Mutations in a minibinder against a Cyclobacteriaceae DUF4468 domain-containing protein

The binder covers a surface of the target built mostly from β-strands, where aromatic and aliphatic side chains mingle with polar ones. The target is a DUF4468 domain-containing protein from Cyclobacteriaceae, and the binder is a 67-residue miniprotein. All structures and effects on binding described here are computed, and none has been tested experimentally.

Target sequence: MKQVVFIFIALFLCFTKNGQAQELRDGYVVLAKRDTINCKIVFGGPKGTDKTQISIVTKEGEEKIFKTKDKKVFAYGFNQVGVPFDYLFVDRGIKVETGFYKLVEKGDPYKLYIQNINSTTKGVTVTTSYYILFDENGDSIDFFVSGVSGWKKKLEVFFENDPEALEKLEDVSRQDIVKFIKSLNEN

Starting binder sequence: MSDLTEEEIVEIVSEAITEVMFKYGHPGRLKGPQLFPAPVKYGDRNLRVHVLFDEDFNLIDSTIEEQ

This is the structural model for those sequences.
């Protein structure tokens, strides 16, 4: 009895030492051409999703791994109950900065991601917002909304062929950026 | 610890957010505000960043310490 229990405990401990738990989450990946695939996103273990790869299981049960450097995946996200926006991992093209960004506007033609930064270190507080804006073609800009960042001029260049957006942009303050993009999608 | 610029703080905290979201941020909602530690390598520096998230993983605040 005691030897059997000891052997079982030893086998259990060895088994648990050999692996990190994999976790599958219901979500989606967005391919470079804006095609969306509903799938399970895989986390944990050597095949799990991280900054360098996105690992999925398709509805058919096929395992697929996309390397982020191959630029085949535009984003991934989760369908979270009770939250109006998904958190997405976004590859931003030529300057690949992979990260976790909140989708705050998803429409046609525009998608807007935000990352709010609030840091208090040694009594100094930094508060800023970083935006990534995509058009219908997958072209993007990114900008900080800080005192002298030039964010409005960047948007003027981005919308240079959209006179309606340019007209609306004239009166947009830094607090109204999400509302502004939402208004462009409501048309 | 050297003073960090606003841009450096943004990069460091953005990396910490990503680390926390890959490790903890997939079960849906938290039960309340929660503080998470994240190791961040920034250049040759090893940093410990603490990020305070609300129930929906919105960043409330963060702090940066050198290890």
């Amino acid at each position: 009895m005691k030897q059997v229990v000891f052997i079982f405990i030893a086998l259990f401990l060895c088994f648990t030492k050999n692996g990190q738990a994999q976790e599958l989450r219901d979500g989606y990946v967005v391919l470079a051409k804006r095609d969306t695939i509903n799938c399970k996103i895989v986390f944990g273990g050597p095949k799990g999703t991280d900054k360098t790869q996105i690992s999925i299981v398709t509805k058919e049960g096929e395992e697929k791994i996309f390397k982020t450097k191959d630029k085949k995946v535009f984003a991934y996200g989760f369908n979270q109950v009770g939250v109006p926006f998904d958190y997405l991992f976004v590859d931003r093209g030529i300057k690949v900065e992979t990260g976790f960004y909140k989708l705050v506007e998803k429409g046609d033609p525009y998608k807007l991601y935000i990352q709010n930064i609030n840091s208090t270190t040694k009594g100094v507080t930094v508060t800023t917002s970083y935006y990534i804006l995509f058009d219908e073609n997958g072209d993007s800009i990114d900008f900080f909304v800080s005192g002298v960042s030039g964010w409005k001029k960047k948007l003027e260049v981005f919308f240079e062929n959209d006179p309606e957006a340019l007209e609306k942009l004239e009166d947009v303050s830094r607090q109204d950026i999400v509302k502004f993009i939402k208004s462009l999608n409501e048309n | 610890m050297s003073d960090l610029t606003e841009e450096e703080i943004v990069e460091i905290v953005s990396e910490a957010i990503t680390e926390v979201m890959f490790k903890y941020g997939h079960p849906g909602r938290l039960k309340g505000p929660q503080l998470f530690p994240a190791p961040v390598k920034y250049g040759d520096r090893n940093l410990r960043v603490h990020v305070l998230f609300d129930e929906d993983f919105n960043l409330i605040d963060s702090t940066i310490e050198e290890q």

Each design is made from, and compared with, the best one so far, called the reference. Residues belong to the binder unless labeled as the target's.

1. Glu15Trp and Ser62Tyr are introduced together. Glu15, in the first helix, forms a salt bridge with target Lys51, while Ser62, in the third strand, hydrogen-bonds with target Asn118, Ser119 and Thr120. The pair is a large predicted downgrade to binding. No reliable pose emerges. Tyrosine may crowd the paired strands, but its effect cannot be separated from that of tryptophan.

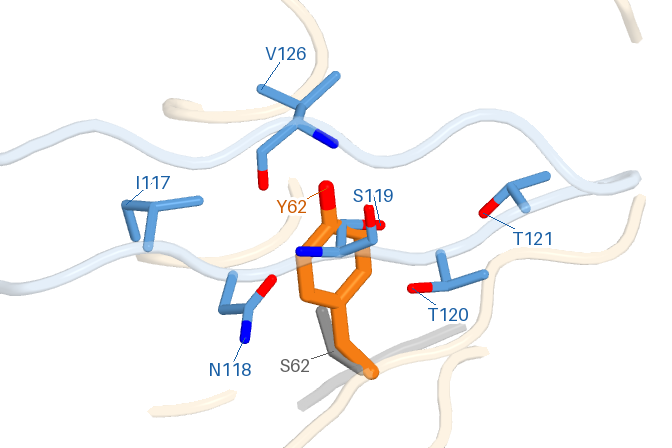
Ser62Tyr laid onto the reference pose near target Asn118, Ser119 and Thr120, with the old side chain gray, the new one orange and target residues blue. Throughout, dashed lines are the polar contacts of just the one model drawn; only those that persist from model to model count as bonds in the text.

2. Glu11Gln neutralizes a first-helix residue that has no steady contact with the target. Under this mutation, predicted binding is essentially unaffected, and the reference stays. Gln11 also makes no steady contact. The salt bridge from Glu15 to target Lys51 disappears, suggesting that it contributes little.

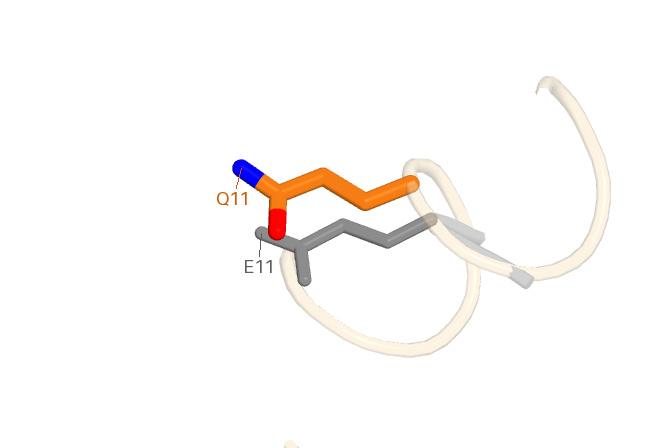
Glu11Gln, with no target residue near enough to be drawn.

3. Phe22Glu is combined with Asp61Asn. Phe22, in the first helix, rests against target Phe43, Thr49, Asp50 and Lys51; Asp61, in the third strand, hydrogen-bonds to the backbone and side chain of target Thr120. The mutations render the binder far less potent in predicted binding. The model finds no dependable pose, plausibly because burying a carboxylate beside aromatic rings is costly.

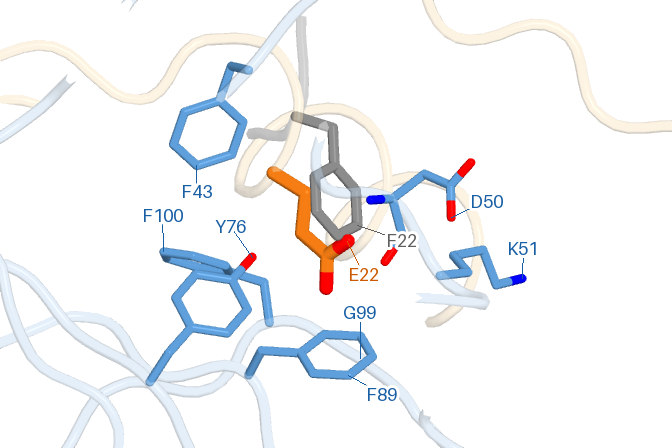
Phe22Glu laid onto the reference pose near target Phe43, Asp50, Lys51 and Phe100.

4. Phe22Met is combined with Asp61Asn, again replacing the ring beside target Phe43 and the acid bonded to target Thr120. Computationally, this binder compares favorably with the reference and replaces it. Met22 nestles among target Phe43, Tyr87 and Phe100, and its backbone hydrogen-bonds to target Arg25. Asn61 keeps only the bond to the target's Thr120 backbone. Since design 3 shares Asn61, methionine clearly outperforms glutamate in the models, probably as a flexible, nonpolar fit for an aromatic pocket. The gain over the start may come from either mutation.

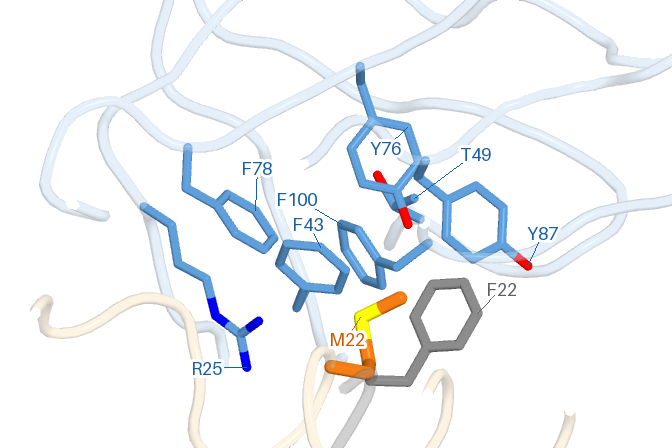
Phe22Met among target Arg25, Phe43, Tyr87 and Phe100.

5. Leu59Phe and Ile60Val alter neighboring residues. Leu59, in a loop, lies against target Ile117 and Asn118, and the backbone of Ile60, in the third strand, hydrogen-bonds to target Asn118. The variant is expected to lose much affinity. Phe59 contacts target Asn116 instead, Val60 only grazes target Asn118, and Ser62 loses a bond to that residue's backbone. The strand pairing appears disturbed, although either mutation could be responsible.

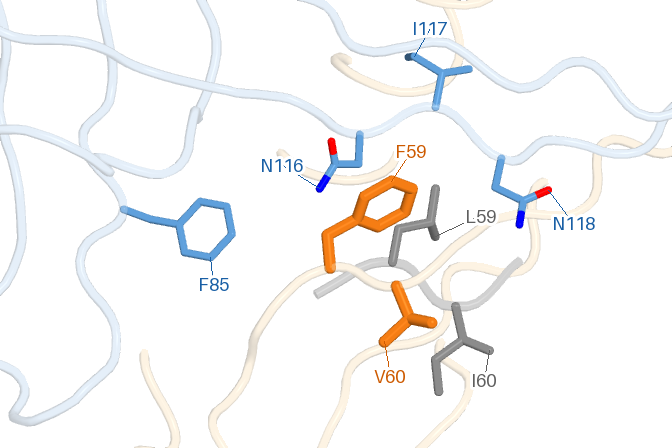
Leu59Phe and Ile60Val near target Phe85, Asn116, Ile117 and Asn118.

6. Ile17Asn changes a first-helix residue in light contact with target Gln115, Asn116 and Ile117. Predicted target engagement is reduced. Asn17 hydrogen-bonds to the backbone of target Phe100, and the Glu15 salt bridge, absent since design 4, returns, but Leu59 loses target Ile117. The polar gains apparently fail to repay the weakened nonpolar packing.

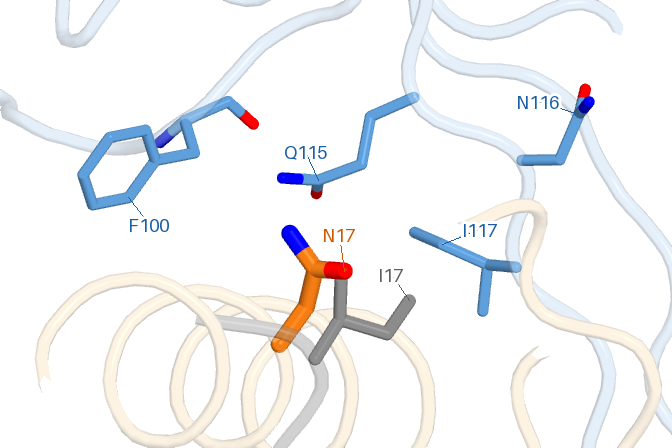
Ile17Asn beside target Phe100, Gln115, Asn116 and Ile117.

7. Ile60Phe enlarges a strand residue that meets target Asn118 through a backbone hydrogen bond. The mutation amounts to a predicted downgrade to binding. That bond survives, but the ring adds no contact, Leu59 leaves target Ile117, and Glu11 approaches the like-charged target Glu97. The effect is probably indirect, through a change in how the binder sits.

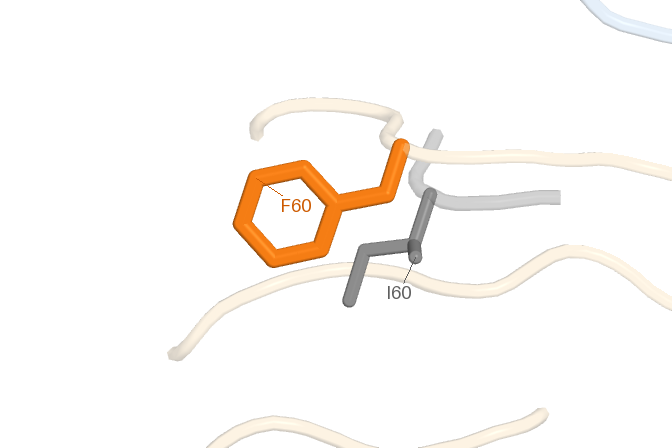
Ile60Phe, with no target residue close enough to appear.

8. Leu59Tyr and Ser62Leu replace the leucine against target Ile117 and Asn118 and the serine bonded to target Asn118, Ser119 and Thr120. Under these mutations, modeled binding is far worse. The binder cannot be placed with confidence. The result echoes designs 1 and 5 and suggests little room for bulk along this strand, though neither mutation is isolated.

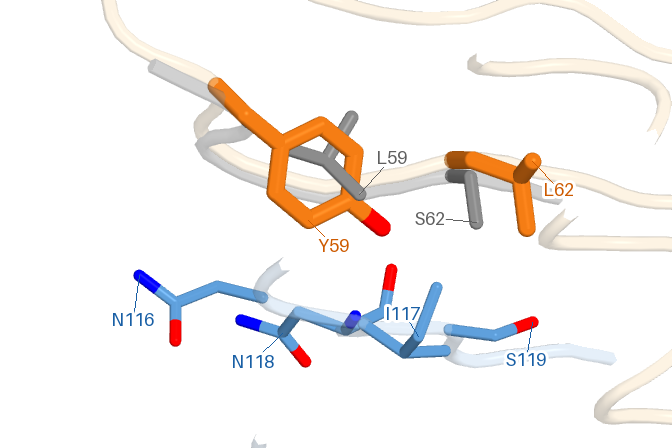
Leu59Tyr and Ser62Leu laid onto the reference pose along target Asn116 to Ser119.

9. Ser62Gly removes the side chain that hydrogen-bonds to the backbone of target Asn118, at a position whose own backbone pairs with the target strand. The mutation renders the binder less potent in the prediction. Gly62 retains backbone bonds to target Asn118 and Ser119, but both the hydroxyl bond and the pairing with target Thr120 are gone. Serine probably secures the junction, whereas flexible glycine loosens it.

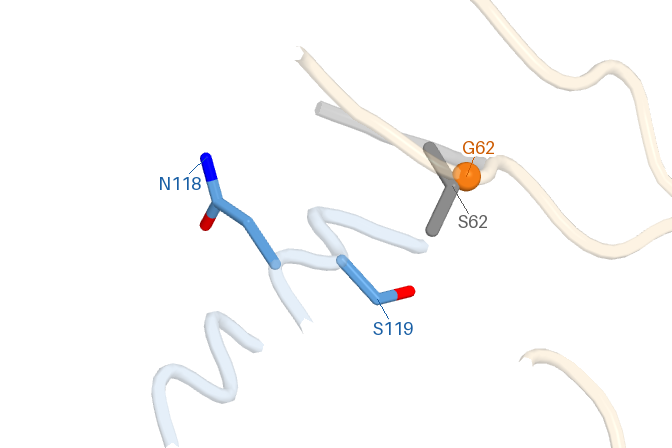
Ser62Gly beside target Asn118 and Ser119.

10. Asn61Thr and Ile64Gln both fall in the third strand. Asn61 hydrogen-bonds to the backbone of target Thr120, and the Ile64 backbone bonds to target Thr121. Computationally, this binder compares unfavorably with the reference. Gln64 adds hydrogen bonds to target Ser119 and Thr121, but Thr61 merely brushes the target and Ser62 loses its bond to target Ser119. New bonds farther along the strand may not offset losses at its center.

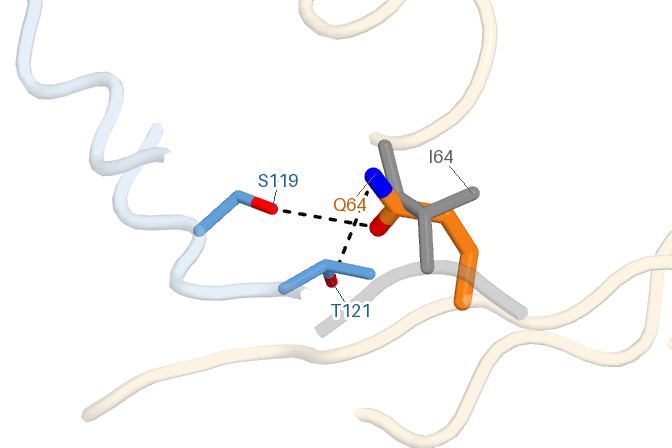
Ile64Gln beside target Ser119 and Thr121.

11. Met21Ala accompanies Asn61Asp. Met21, in the first helix, sits against target Phe85 and Phe100, and Asn61 bonds to the backbone of target Thr120. The variant is predicted to lose affinity sharply. No credible pose is found. Because the starting design docks with Asp61, the likelier cause is that alanine cannot reach the aromatic rings.

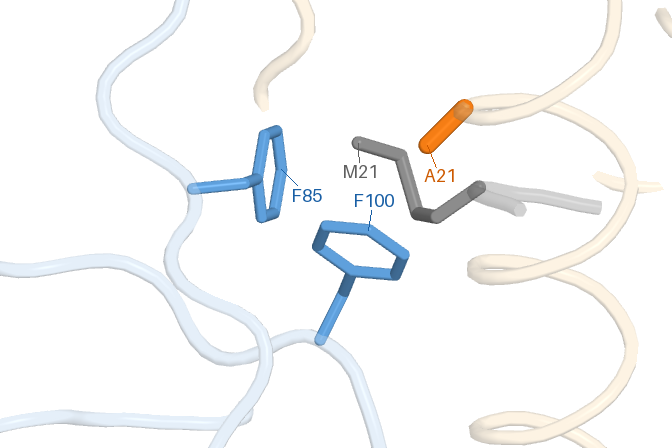
Met21Ala near target Phe85 and Phe100.

12. His26Tyr and Gln67Val change a loop residue lying against target Arg25 and Phe78 and the terminal residue, which has no steady target contact. Predicted engagement improves, and this design becomes the reference. Tyr26 keeps the histidine's contacts and adds a hydrogen bond to the backbone of target Asp26, while Val67 stays unengaged. The longer, hydroxyl-tipped ring is the likelier source of the gain, although it is not tested alone.

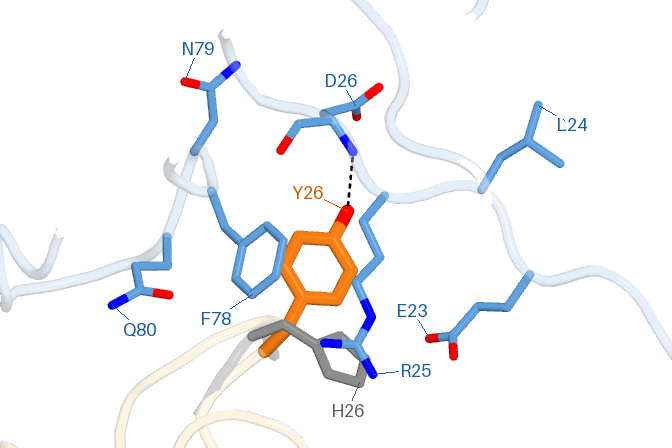
His26Tyr among target Arg25, Asp26, Phe78 and Gln80.

13. Met21Phe places a ring where methionine contacts target Phe85 and Phe100. In the model this is a neutral mutation for binding, and it is not retained. Phe21 meets the same rings and gains a backbone bond to target Arg25, but the pose shifts, and Ser14 and Ile17 lose target Gln115. Gains and losses seem to cancel, with either large nonpolar side chain serving at this position.

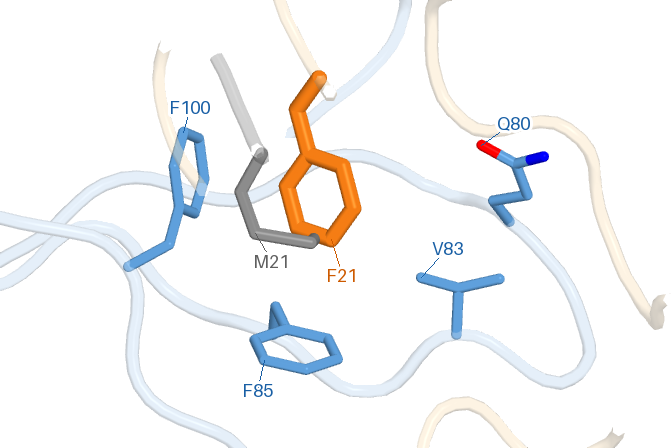
Met21Phe near target Gln80, Val83, Phe85 and Phe100.

14. Leu59Met exchanges the loop leucine that rests against target Ile117 and Asn118. Under this mutation, predicted binding is better, and the design becomes the reference. Met59 has the same partners, so the contacts alone do not explain the gain. An unbranched, flexible chain may fit here more easily than leucine or the rings tried earlier.

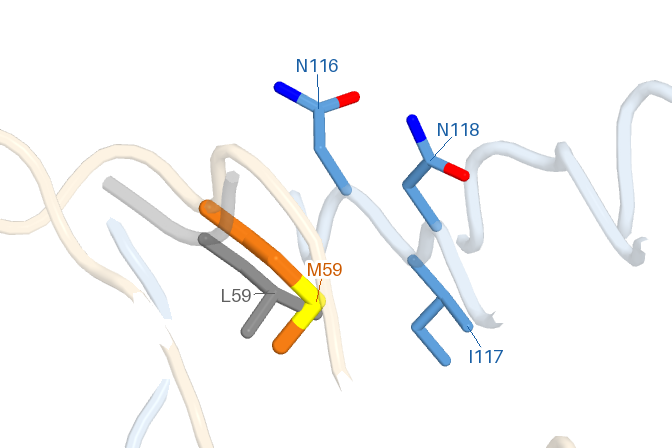
Leu59Met beside target Asn116, Ile117 and Asn118.

15. Phe57Leu replaces a loop ring in contact with target Phe85. It leaves the binder neither more nor less potent in predicted binding, and the reference stands. Leu57 touches target Val83 as well as Phe85, while Tyr26 trades target Arg25 for Gln80. Nonpolar contact, with or without a ring, seems sufficient.

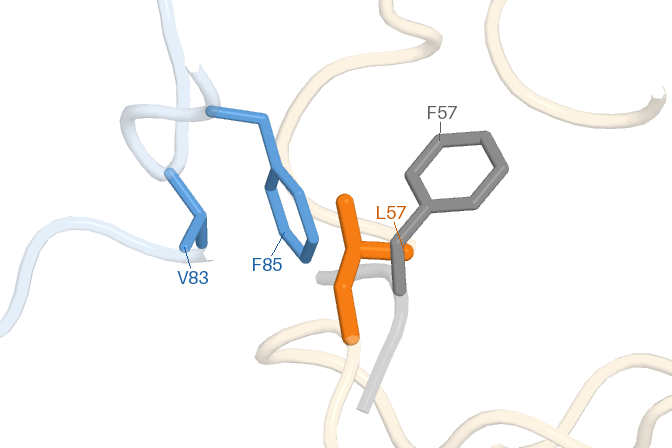
Phe57Leu beside target Val83 and Phe85.

16. Asp56Ile alters a loop residue only marginally in contact with target Val83, Phe85 and Lys102. Computationally, the binder compares very unfavorably with the reference. It has no well-defined pose, which such faint contacts do not explain. Aspartate often stabilizes turns, and a β-branched residue may distort the loop carrying Phe57 and Met59.

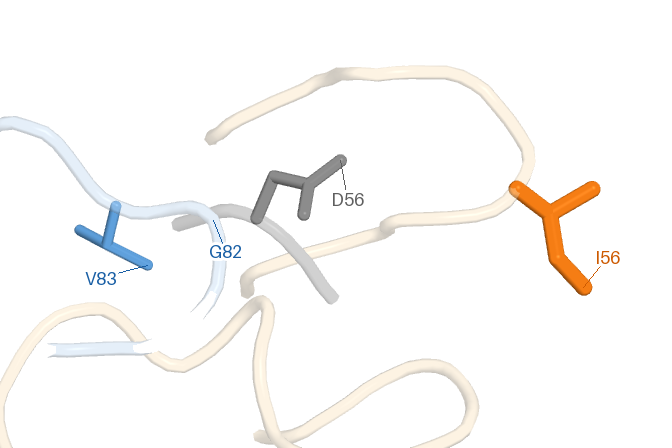
Asp56Ile laid onto the reference pose near target Gly82 and Val83.

17. Glu11Gln is paired with Gly28Ser. Glu11 makes no steady target contact, and Gly28, in a loop, skims target Gln80 and Val81. The variant is expected to lose a great deal of affinity. Its placement on the target is unresolved. Glu11Gln was neutral in an earlier background, which points to Gly28Ser; this loop may need glycine's backbone freedom or small size.

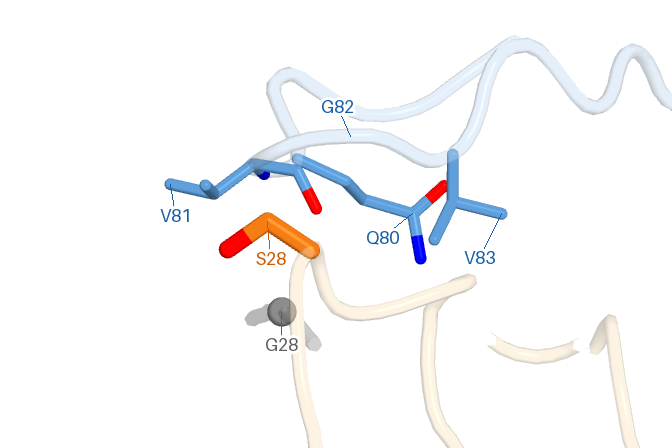
Gly28Ser laid onto the reference pose near target Gln80 to Val83.

The best design overall is design 14, which carries Phe22Met, His26Tyr, Leu59Met, Asp61Asn and Gln67Val. Its predicted binding is far better than that of the start, and its interface is modeled with confidence.

Final binder sequence: MSDLTEEEIVEIVSEAITEVMMKYGYPGRLKGPQLFPAPVKYGDRNLRVHVLFDEDFNMINSTIEEV

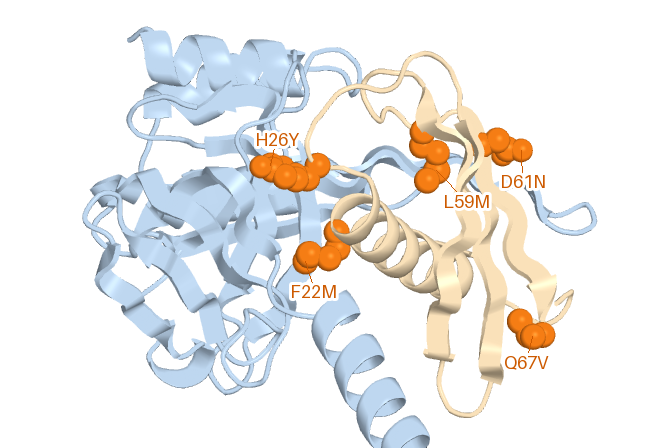
The final complex, with the target pale blue, the binder pale orange and side chains that differ from the start shown as orange spheres.

The predictions favor a binder that fills the target's aromatic patch and pairs with its strand from Asn118 to Thr121. In the helix, position 21 calls for a large nonpolar side chain against target Phe85 and Phe100, methionine suits position 22 among target Phe43, Tyr87 and Phe100, and isoleucine is preferred to asparagine at 17. In the loops, the favored residues are tyrosine at 26 beside target Arg25 and Phe78, phenylalanine or leucine at 57, and methionine at 59 against target Ile117. Along the strand, the best model has Ile60, Asn61, Ser62 and Ile64, with the small serine hydroxyl reaching the target backbone.

The models disfavor phenylalanine at 60, glycine at 62 and isoleucine at 56. Paired mutations also caution against charge at 22, alanine at 21, serine at 28, rings at 59 and bulk at 62. Extra hydrogen bonds, or the salt bridge to target Lys51, do not appear to compensate for disturbed packing or strand pairing.